A binder for this site on the DUF2442 domain-containing protein from Acetobacteraceae has to cover a surface where aliphatic and aromatic side chains lie among charged groups of both signs. The chemical problem is to shield the nonpolar parts from water while leaving the polar ones either paired or solvated.

The target sequence is: MIEEQRITGAHMAPGYRLHLTFADGAQGVVDLAPLVARGKVYRAIEAAPGAFRLVFDGTAIEWPDGAGDVVDFCADALRMQMVPARAAAE

The starting binder, a nanobody of 118 residues, is: QVKLEESGGGLVQAGGSLRLSCAASGSLSLFKIVGWFRQAPGKEREFVADILIRRNILYYADSVKGRFTIYRDNYKNTVYLQMNSLKPEDTAVYYCNAILRGSPLEYWGQGTQVTVSS

Modelled complex:
């Protein structure tokens, strides 16, 4: 049984660095610059990097209008790819 | 595990044609985008063509528009690049590239050499 991971916080830092916080307290950064550099498909991220929405109760993140398709990422895929940050001390 | 296997490269005279194939290890419906890039010796890798899998929307670099056609066969889980009216400047290693739906990770094939003699 794969444990469900939900995004509870997100913000875009300069250079297309997407900072994420998950429901279990994990934090990390995903570098989206390679996708934006690929061309027209991920232009929605380039046009408005911070205009994303958390959807499906934080199991995905979406940007409005891509090149004829929704630009989105699943929370578990982002968790797998992120560079972890130190968790906040408790 | 996504694997991409390119084939169909080779040596061809100017004005000739080749068809490149990119066979995916899984269903094409899992991808958001599949495309082709190329790299000539001493040059940067450059975009050739993309296909957005769900909506079948096609993009081409200006240098190949009208000569190259990208298309797919969902049954074979394969994306093709039909290259017509080939020129010596089309000589390069051609790479298949793909991105899964919902994932930021790019997958690359190993490349296939295309050589166009004058």
């Amino acid at each position: 049984m794969i444990e469900e991971q939900r995004i509870t916080g997100a913000h875009m830092a300069p250079g297309y660095r997407l900072h994420l916080t998950f429901a279990d307290g994990a934090q990390g950064v995903v570098d989206l610059a390679p996708l934006v550099a690929r061309g027209k498909v991920y232009r929605a991220i380039e046009a408005a990097p911070g205009a994303f929405r958390l959807v499906f109760d934080g199991t995905a993140i979406e940007w409005p209008d891509g090149a004829g398709d929704v630009v989105d990422f699943c929370a578990d895929a982002l968790r797998m790819q992120m560079v972890p940050a130190r968790a906040a001390a408790e | 595990q996504v694997k991409l296997e390119e084939s169909g490269g080779g040596l061809v005279q100017a004005g000739g044609s080749l068809r490149l194939s990119c066979a995916a290890s899984g269903s094409l419906s899992l991808f958001k985008i599949v495309g082709w890039f190329r790299q000539a010796p001493g040059k940067e890798r450059e975009f050739v063509a993309d296909i957005l899998i769900r909506r079948n929307i096609l993009y081409y670099a200006d240098s190949v528009k009208g000569r190259f056609t990208i298309y797919r066969d969902n049954y074979k889980n394969t994306v093709y690049l039909q290259m017509n009216s080939l020129k010596p400047e089309d000589t390069a290693v051609y790479y298949c590239n793909a991105i899964l739906r919902g994932s930021p990770l790019e997958y690359w094939g190993q490349g296939t050499q295309v050589t166009v003699s004058s």

Residues are numbered sequentially along each chain, without an antibody numbering scheme. All structures and effects on binding described here are computed, and none is measured.

In the starting model, binder residues Ile33, Phe37, Asp50, Asn97 and Ile99 gather around target Arg38. The binder's Lys32 pairs with target Asp69, while its Pro104 rests on a largely hydrophobic patch that includes target Phe73 and Leu78. Each round makes one edit to the reference, meaning the best design so far, and is judged against it.

The first round changes glutamate 106 to glutamine in CDR3, and the edit is expected to enhance affinity. The glutamate only grazes target Pro34 and Leu35. Glutamine lies against Leu35 and hydrogen bonds to the Pro34 backbone and to target Arg38, although binder Pro104 gives up its own contact with Leu35. An amide can donate a hydrogen bond to a backbone carbonyl and is cheaper to desolvate than a carboxylate, which may explain the gain. Gln106 enters the reference.

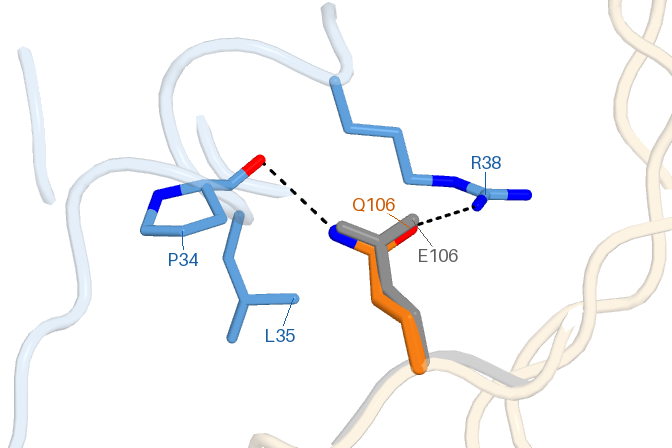
Glutamate 106 to glutamine, with the old side chain gray, the new one orange and target Pro34, Leu35 and Arg38 blue. The close-ups each come from a single predicted structure, whose polar contacts are dashed; the description keeps to bonds found in a majority of the models.

With isoleucine 99 to tryptophan, also in CDR3, computed binding goes down sharply. The isoleucine fits against target Leu35, Arg38 and Tyr42, whereas the tryptophan variant cannot be placed reliably. The indole is probably too large for this space, though there are no dependable new contacts to confirm it. Ile99 stays.

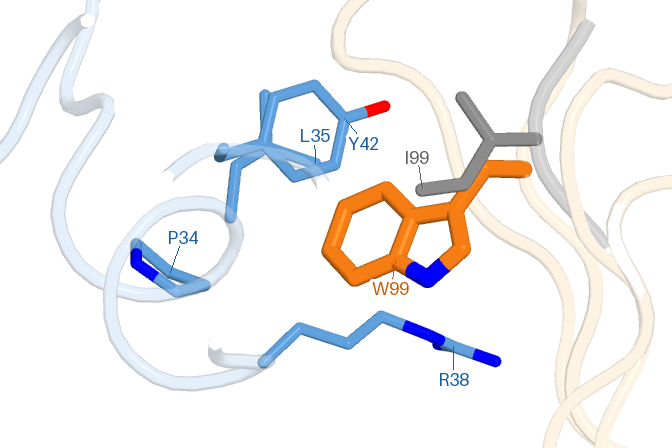
Isoleucine 99 to tryptophan, with target Leu35, Arg38 and Tyr42.

Serine 103 to arginine in CDR3 is predicted to be tolerated, without benefit. Serine makes only glancing contact with target Phe73 and Ala77. Arginine reaches Ala77, as does the neighboring binder Pro104, while binder Leu52 parts from target Asp69. These small exchanges appear to add nothing overall, and the reference is unchanged.

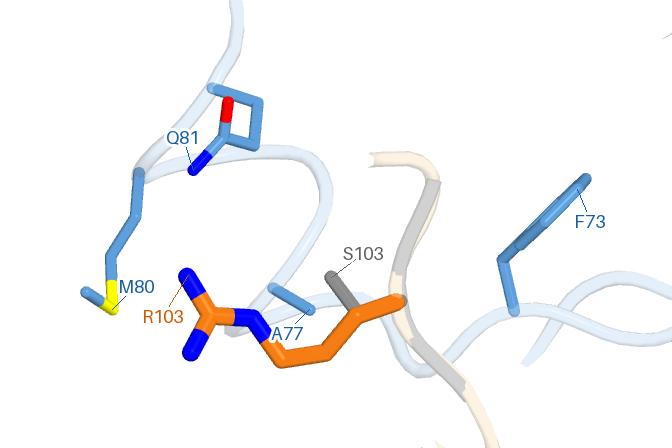
Serine 103 to arginine, beside target Phe73, Ala77, Met80 and Gln81.

In CDR1, isoleucine 33 to valine scores above the reference. Both side chains touch target Arg38 and Val41. Elsewhere, binder Asn97 loses its packing against Arg38, and binder Gln106 its hydrogen bond to the target Pro34 backbone. The contacts therefore do not explain the improvement, although a shorter branched side chain may sit more comfortably beside the arginine. Val33 is carried forward.

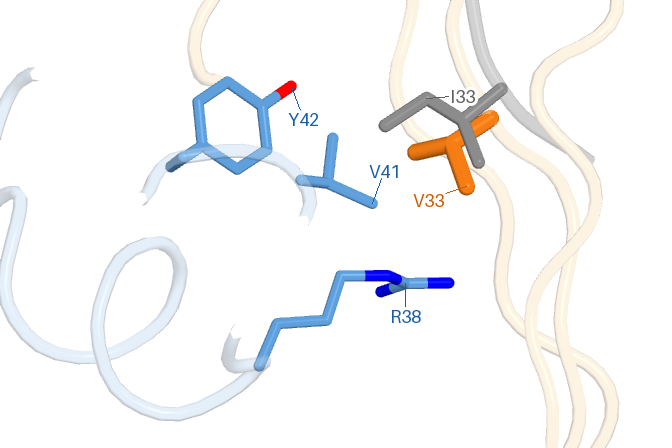
Isoleucine 33 to valine, with target Arg38, Val41 and Tyr42.

Isoleucine 99 to valine is favored by the calculation. In the current reference the isoleucine contacts target Arg38 and Tyr42. Valine keeps both and adds target Leu35, and binder Asn97 packs against Arg38 again. Removing a methylene seems to let this part of CDR3 settle more closely onto the target while remaining nonpolar. Val99 joins Val33 and Gln106 in the reference.

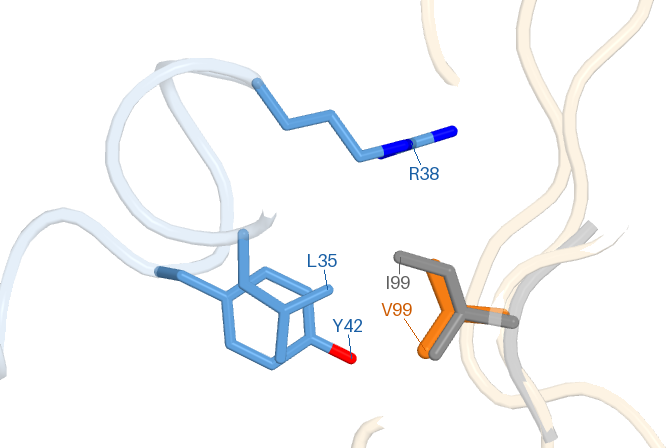
Isoleucine 99 to valine, among target Leu35, Arg38 and Tyr42.

Proline 104 to glutamine in CDR3 is predicted to be severely damaging. The proline ring nestles among target Val30, Phe73, Leu78 and Gln81; glutamine retains only Gln81 of these and picks up target Leu35. Farther away, binder Lys32 leaves target Tyr42, and binder Arg55 loses its hydrogen bond to the target Gly68 backbone. A flexible polar residue probably sacrifices both hydrophobic burial and the loop shape that proline imposes. Pro104 is retained.

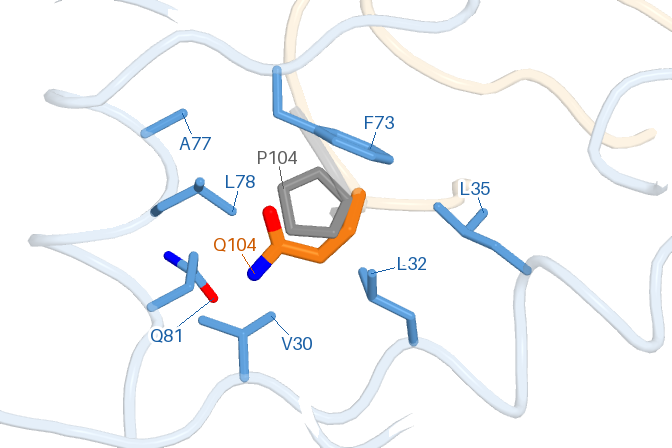
Proline 104 to glutamine, with target Val30, Leu35, Phe73, Leu78 and Gln81.

Changing glycine 102 to arginine in CDR3 leaves computed binding about level. The main-chain hydrogen bond to target Cys74 survives, and the new side chain lies against Cys74 and forms a salt bridge with target Asp72. Binder Val99, however, loses touch with target Tyr42. The ion pair may merely repay that loss and the cost of ordering a long side chain. The edit is not adopted.

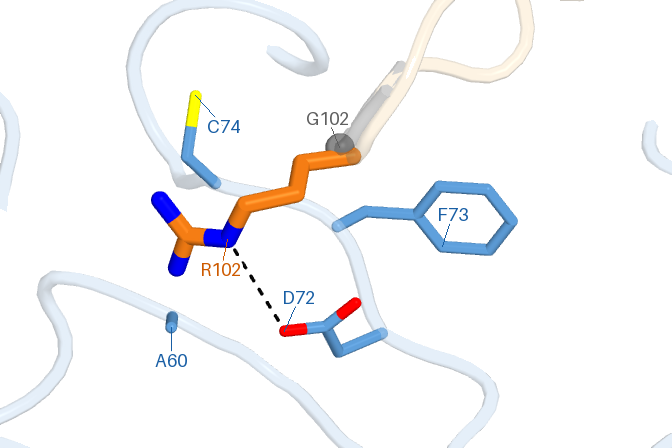
Glycine 102 to arginine, beside target Asp72, Phe73 and Cys74.

In CDR2, leucine 52 to methionine scores about the same as the reference. Either residue contacts target Val41 and Asp69. Binder Tyr59 gains a hydrogen bond to target Arg43, while packing is lost between binder Asn97 and target Arg38 and between binder Val99 and target Tyr42. Methionine seems an adequate substitute of similar volume, but Leu52 remains.

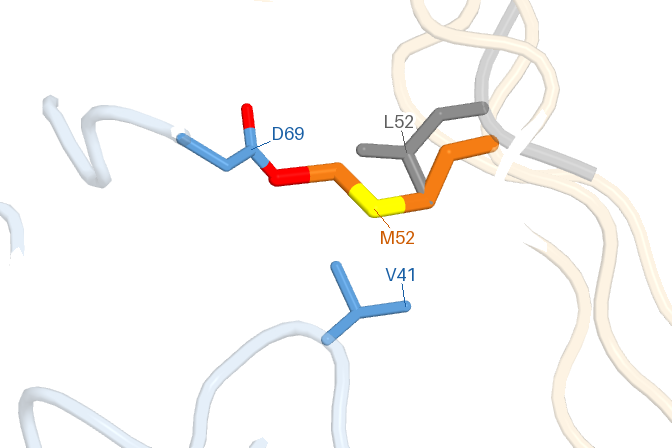
Leucine 52 to methionine, with target Val41 and Asp69.

The calculation is indifferent to leucine 52 to isoleucine. The isomer meets the same target residues, Val41 and Asp69, and nothing shifts elsewhere. The position of the branch apparently matters little here, and the reference stands.

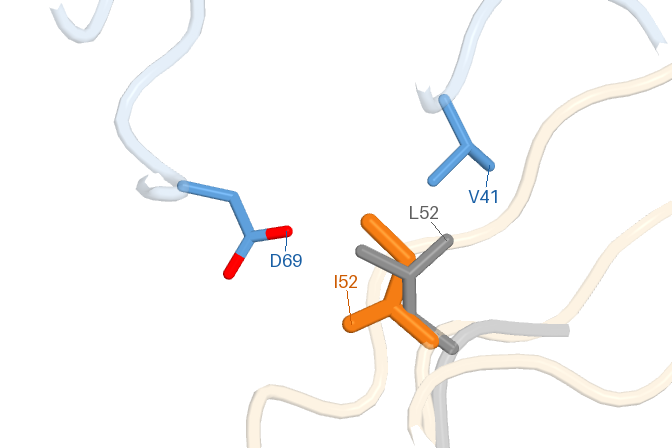
Leucine 52 to isoleucine, with target Val41 and Asp69.

Valine 99 to glutamine is expected to reduce affinity greatly. Glutamine still touches target Leu35 and Tyr42 and even hydrogen bonds to the tyrosine, but it lacks the valine's packing against target Arg38. Binder Gln106 gains a hydrogen bond to Arg38, while binder Val33 loses target Val41. The added hydrogen bonds presumably fail to compensate for disturbed packing and the desolvation of an amide. Val99 is kept.

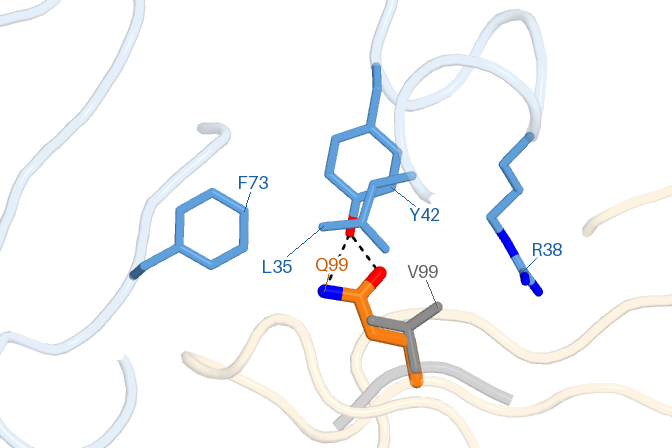
Valine 99 to glutamine, among target Leu35, Arg38, Tyr42 and Phe73.

Valine 99 to tryptophan scores far below the reference and is discarded. The valine's contacts with target Leu35, Arg38 and Tyr42 give way to a model too uncertain to interpret. Taken together, the variants at this position suggest a confined nonpolar space that suits valine, admits isoleucine less comfortably, and accommodates neither a longer polar side chain nor a large ring well.

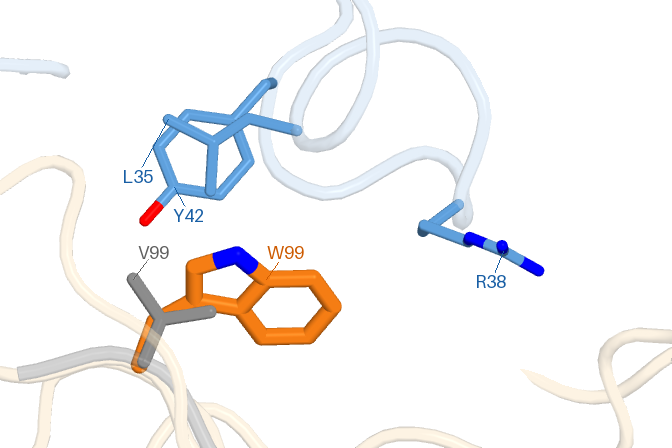
Valine 99 to tryptophan, with target Leu35, Arg38 and Tyr42.

Asparagine 97 to leucine, at the start of CDR3, is strongly disfavored by the calculation. Asparagine both hydrogen bonds to target Arg38 and lies against it, while the leucine variant yields no trustworthy bound arrangement. Since leucine is of roughly similar size but cannot accept a hydrogen bond, the likely cause is the loss of a polar partner for the guanidinium group. Asn97 stays.

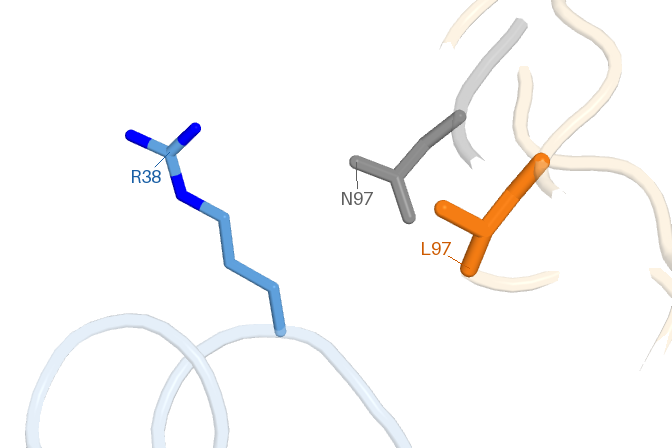
Asparagine 97 to leucine, beside target Arg38.

Tyrosine 59 to asparagine in CDR2 is predicted to be neutral. The tyrosine spans target Lys40 and Val41; asparagine reaches only Lys40, and binder Ile57 comes into contact with target Gly68. The aromatic ring thus seems dispensable, perhaps because other binder residues also cover Val41. The reference keeps Tyr59.

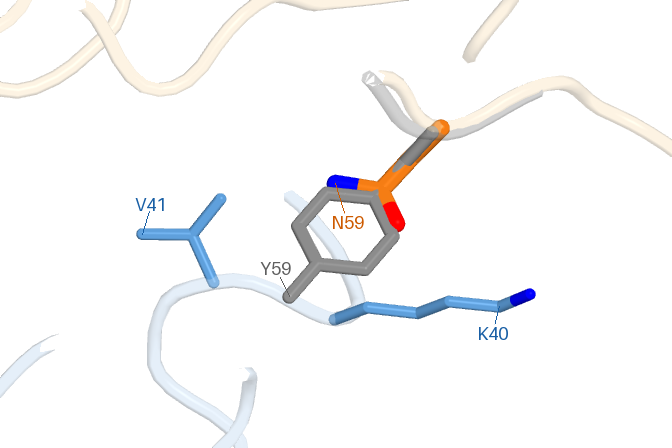
Tyrosine 59 to asparagine, with target Lys40 and Val41.

Computed binding hardly moves with serine 103 to methionine. Where serine brushes target Phe73 and Ala77, methionine rests on Ala77, and binder Pro104 does so too. Binder Arg101 gains a salt bridge to target Asp69, but binder Val99 loses target Tyr42. As with arginine here, reaching Ala77 brings no net predicted gain, and Ser103 remains.

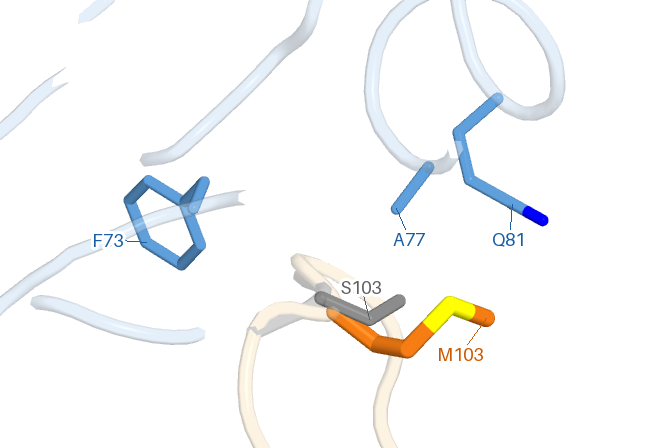
Serine 103 to methionine, beside target Phe73, Ala77 and Gln81.

Asparagine 97 to tryptophan is expected to reduce affinity. The indole lies against target Arg38, as binder Trp108 now does, but the asparagine's hydrogen bond is gone. Arg38 also loses its salt bridge with binder Asp50 and its contact with binder Val33, and binder Leu52 separates from target Asp69. In line with the leucine result, nonpolar contact seems a poor replacement for polar pairing of this arginine. The edit is rejected.

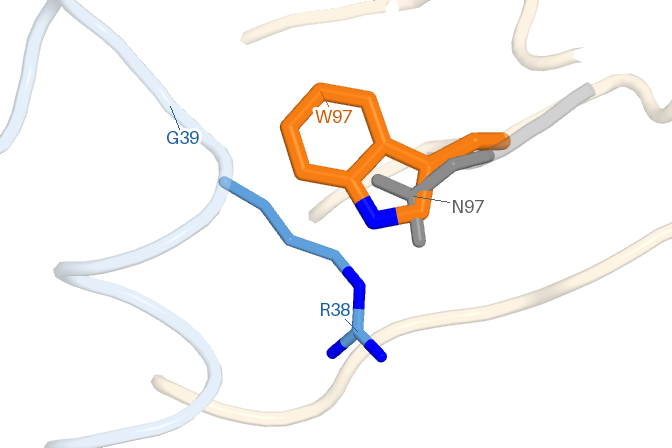
Asparagine 97 to tryptophan, with target Arg38 and Gly39.

For leucine 52 to tryptophan, computed binding goes down. Tryptophan keeps the leucine's contact with target Val41 but not with target Asp69. Binder Lys32 loses both its salt bridge to Asp69 and its packing against target Tyr42, and binder Arg55 no longer bonds to the target Gly68 backbone. New contacts, from binder Arg54, Val33 and Phe47 to target Asp69, Tyr42 and Arg38 respectively, do not make up the difference. The bulky ring probably displaces neighbors that medium-sized side chains leave in place, and Leu52 is retained.

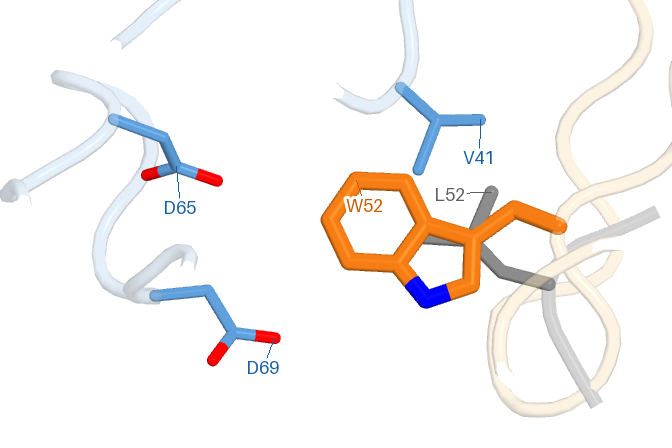
Leucine 52 to tryptophan, with target Val41, Asp65 and Asp69.

Valine 34 to aspartate in CDR1 is predicted to be tolerated, with no gain. Both residues are only marginally in contact with target Arg38, so the new carboxylate forms no salt bridge; the only addition is a hydrogen bond from binder Tyr59 to target Arg43. A complementary charge apparently needs suitable geometry to be useful. The binder keeps Val34.

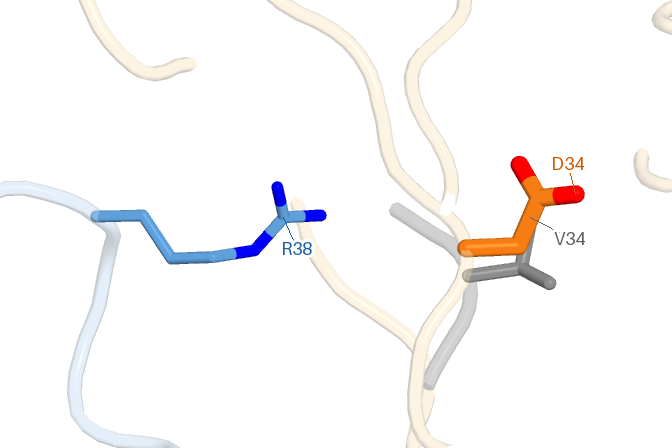
Valine 34 to aspartate, shown with target Arg38.

Leucine 105 to methionine in CDR3 scores on a par with the reference. Each side chain leans on target Gln81, and the other contacts are unaltered, suggesting that either nonpolar residue serves. The edit is not carried forward.

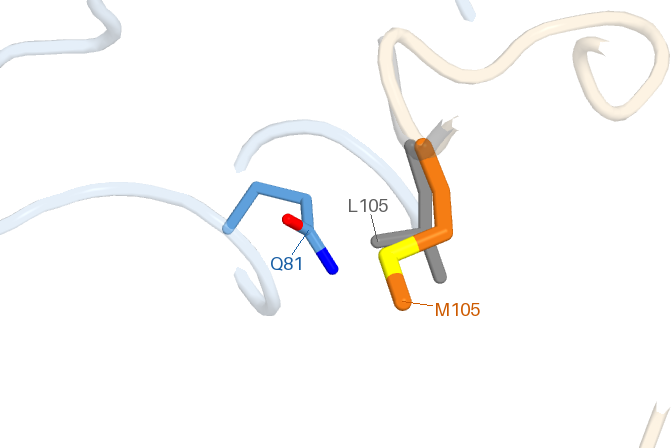
Leucine 105 to methionine, beside target Gln81.

The best design overall combines glutamate 106 to glutamine, isoleucine 33 to valine and isoleucine 99 to valine. It scores far above the starting nanobody, although its interface is predicted with only moderate confidence.

Its sequence is: QVKLEESGGGLVQAGGSLRLSCAASGSLSLFKVVGWFRQAPGKEREFVADILIRRNILYYADSVKGRFTIYRDNYKNTVYLQMNSLKPEDTAVYYCNAVLRGSPLQYWGQGTQVTVSS

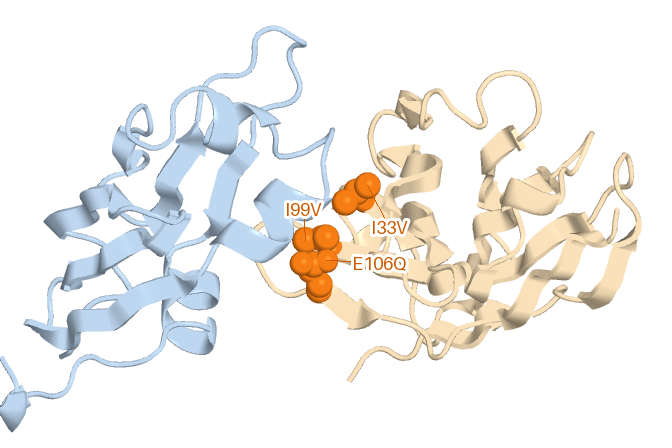
The final complex, with the target pale blue, the binder pale orange and the edited side chains Val33, Val99 and Gln106 as orange spheres.

The predictions favor a binder that surrounds target Arg38 with both polar partners and compact nonpolar groups. On the binder, Asp50 supplies the countercharge and Asn97 a hydrogen bond, while Phe37 and valines at 33 and 99 provide the packing, with valine preferred to isoleucine at both positions. Nearby, a neutral amide at binder position 106 is favored over a carboxylate beside target Leu35. Binder Pro104 appears to be a second anchor, on target Val30, Phe73 and Leu78, accompanied by the main-chain bond from binder position 102 to target Cys74. A medium-sized hydrophobic residue at binder position 52 covers target Val41 while letting binder Lys32 and Arg55 hold the target loop from Gly68 to Val70.

The calculations disfavor tryptophan at binder positions 52, 97 and 99, glutamine at 99 or 104, and a nonpolar residue in place of Asn97. They tolerate the substitutions tried at binder positions 34, 59, 102, 103 and 105, but reward none of them. At this site, predicted affinity appears to depend more on a close, chemically matched fit than on added bulk or extra salt bridges.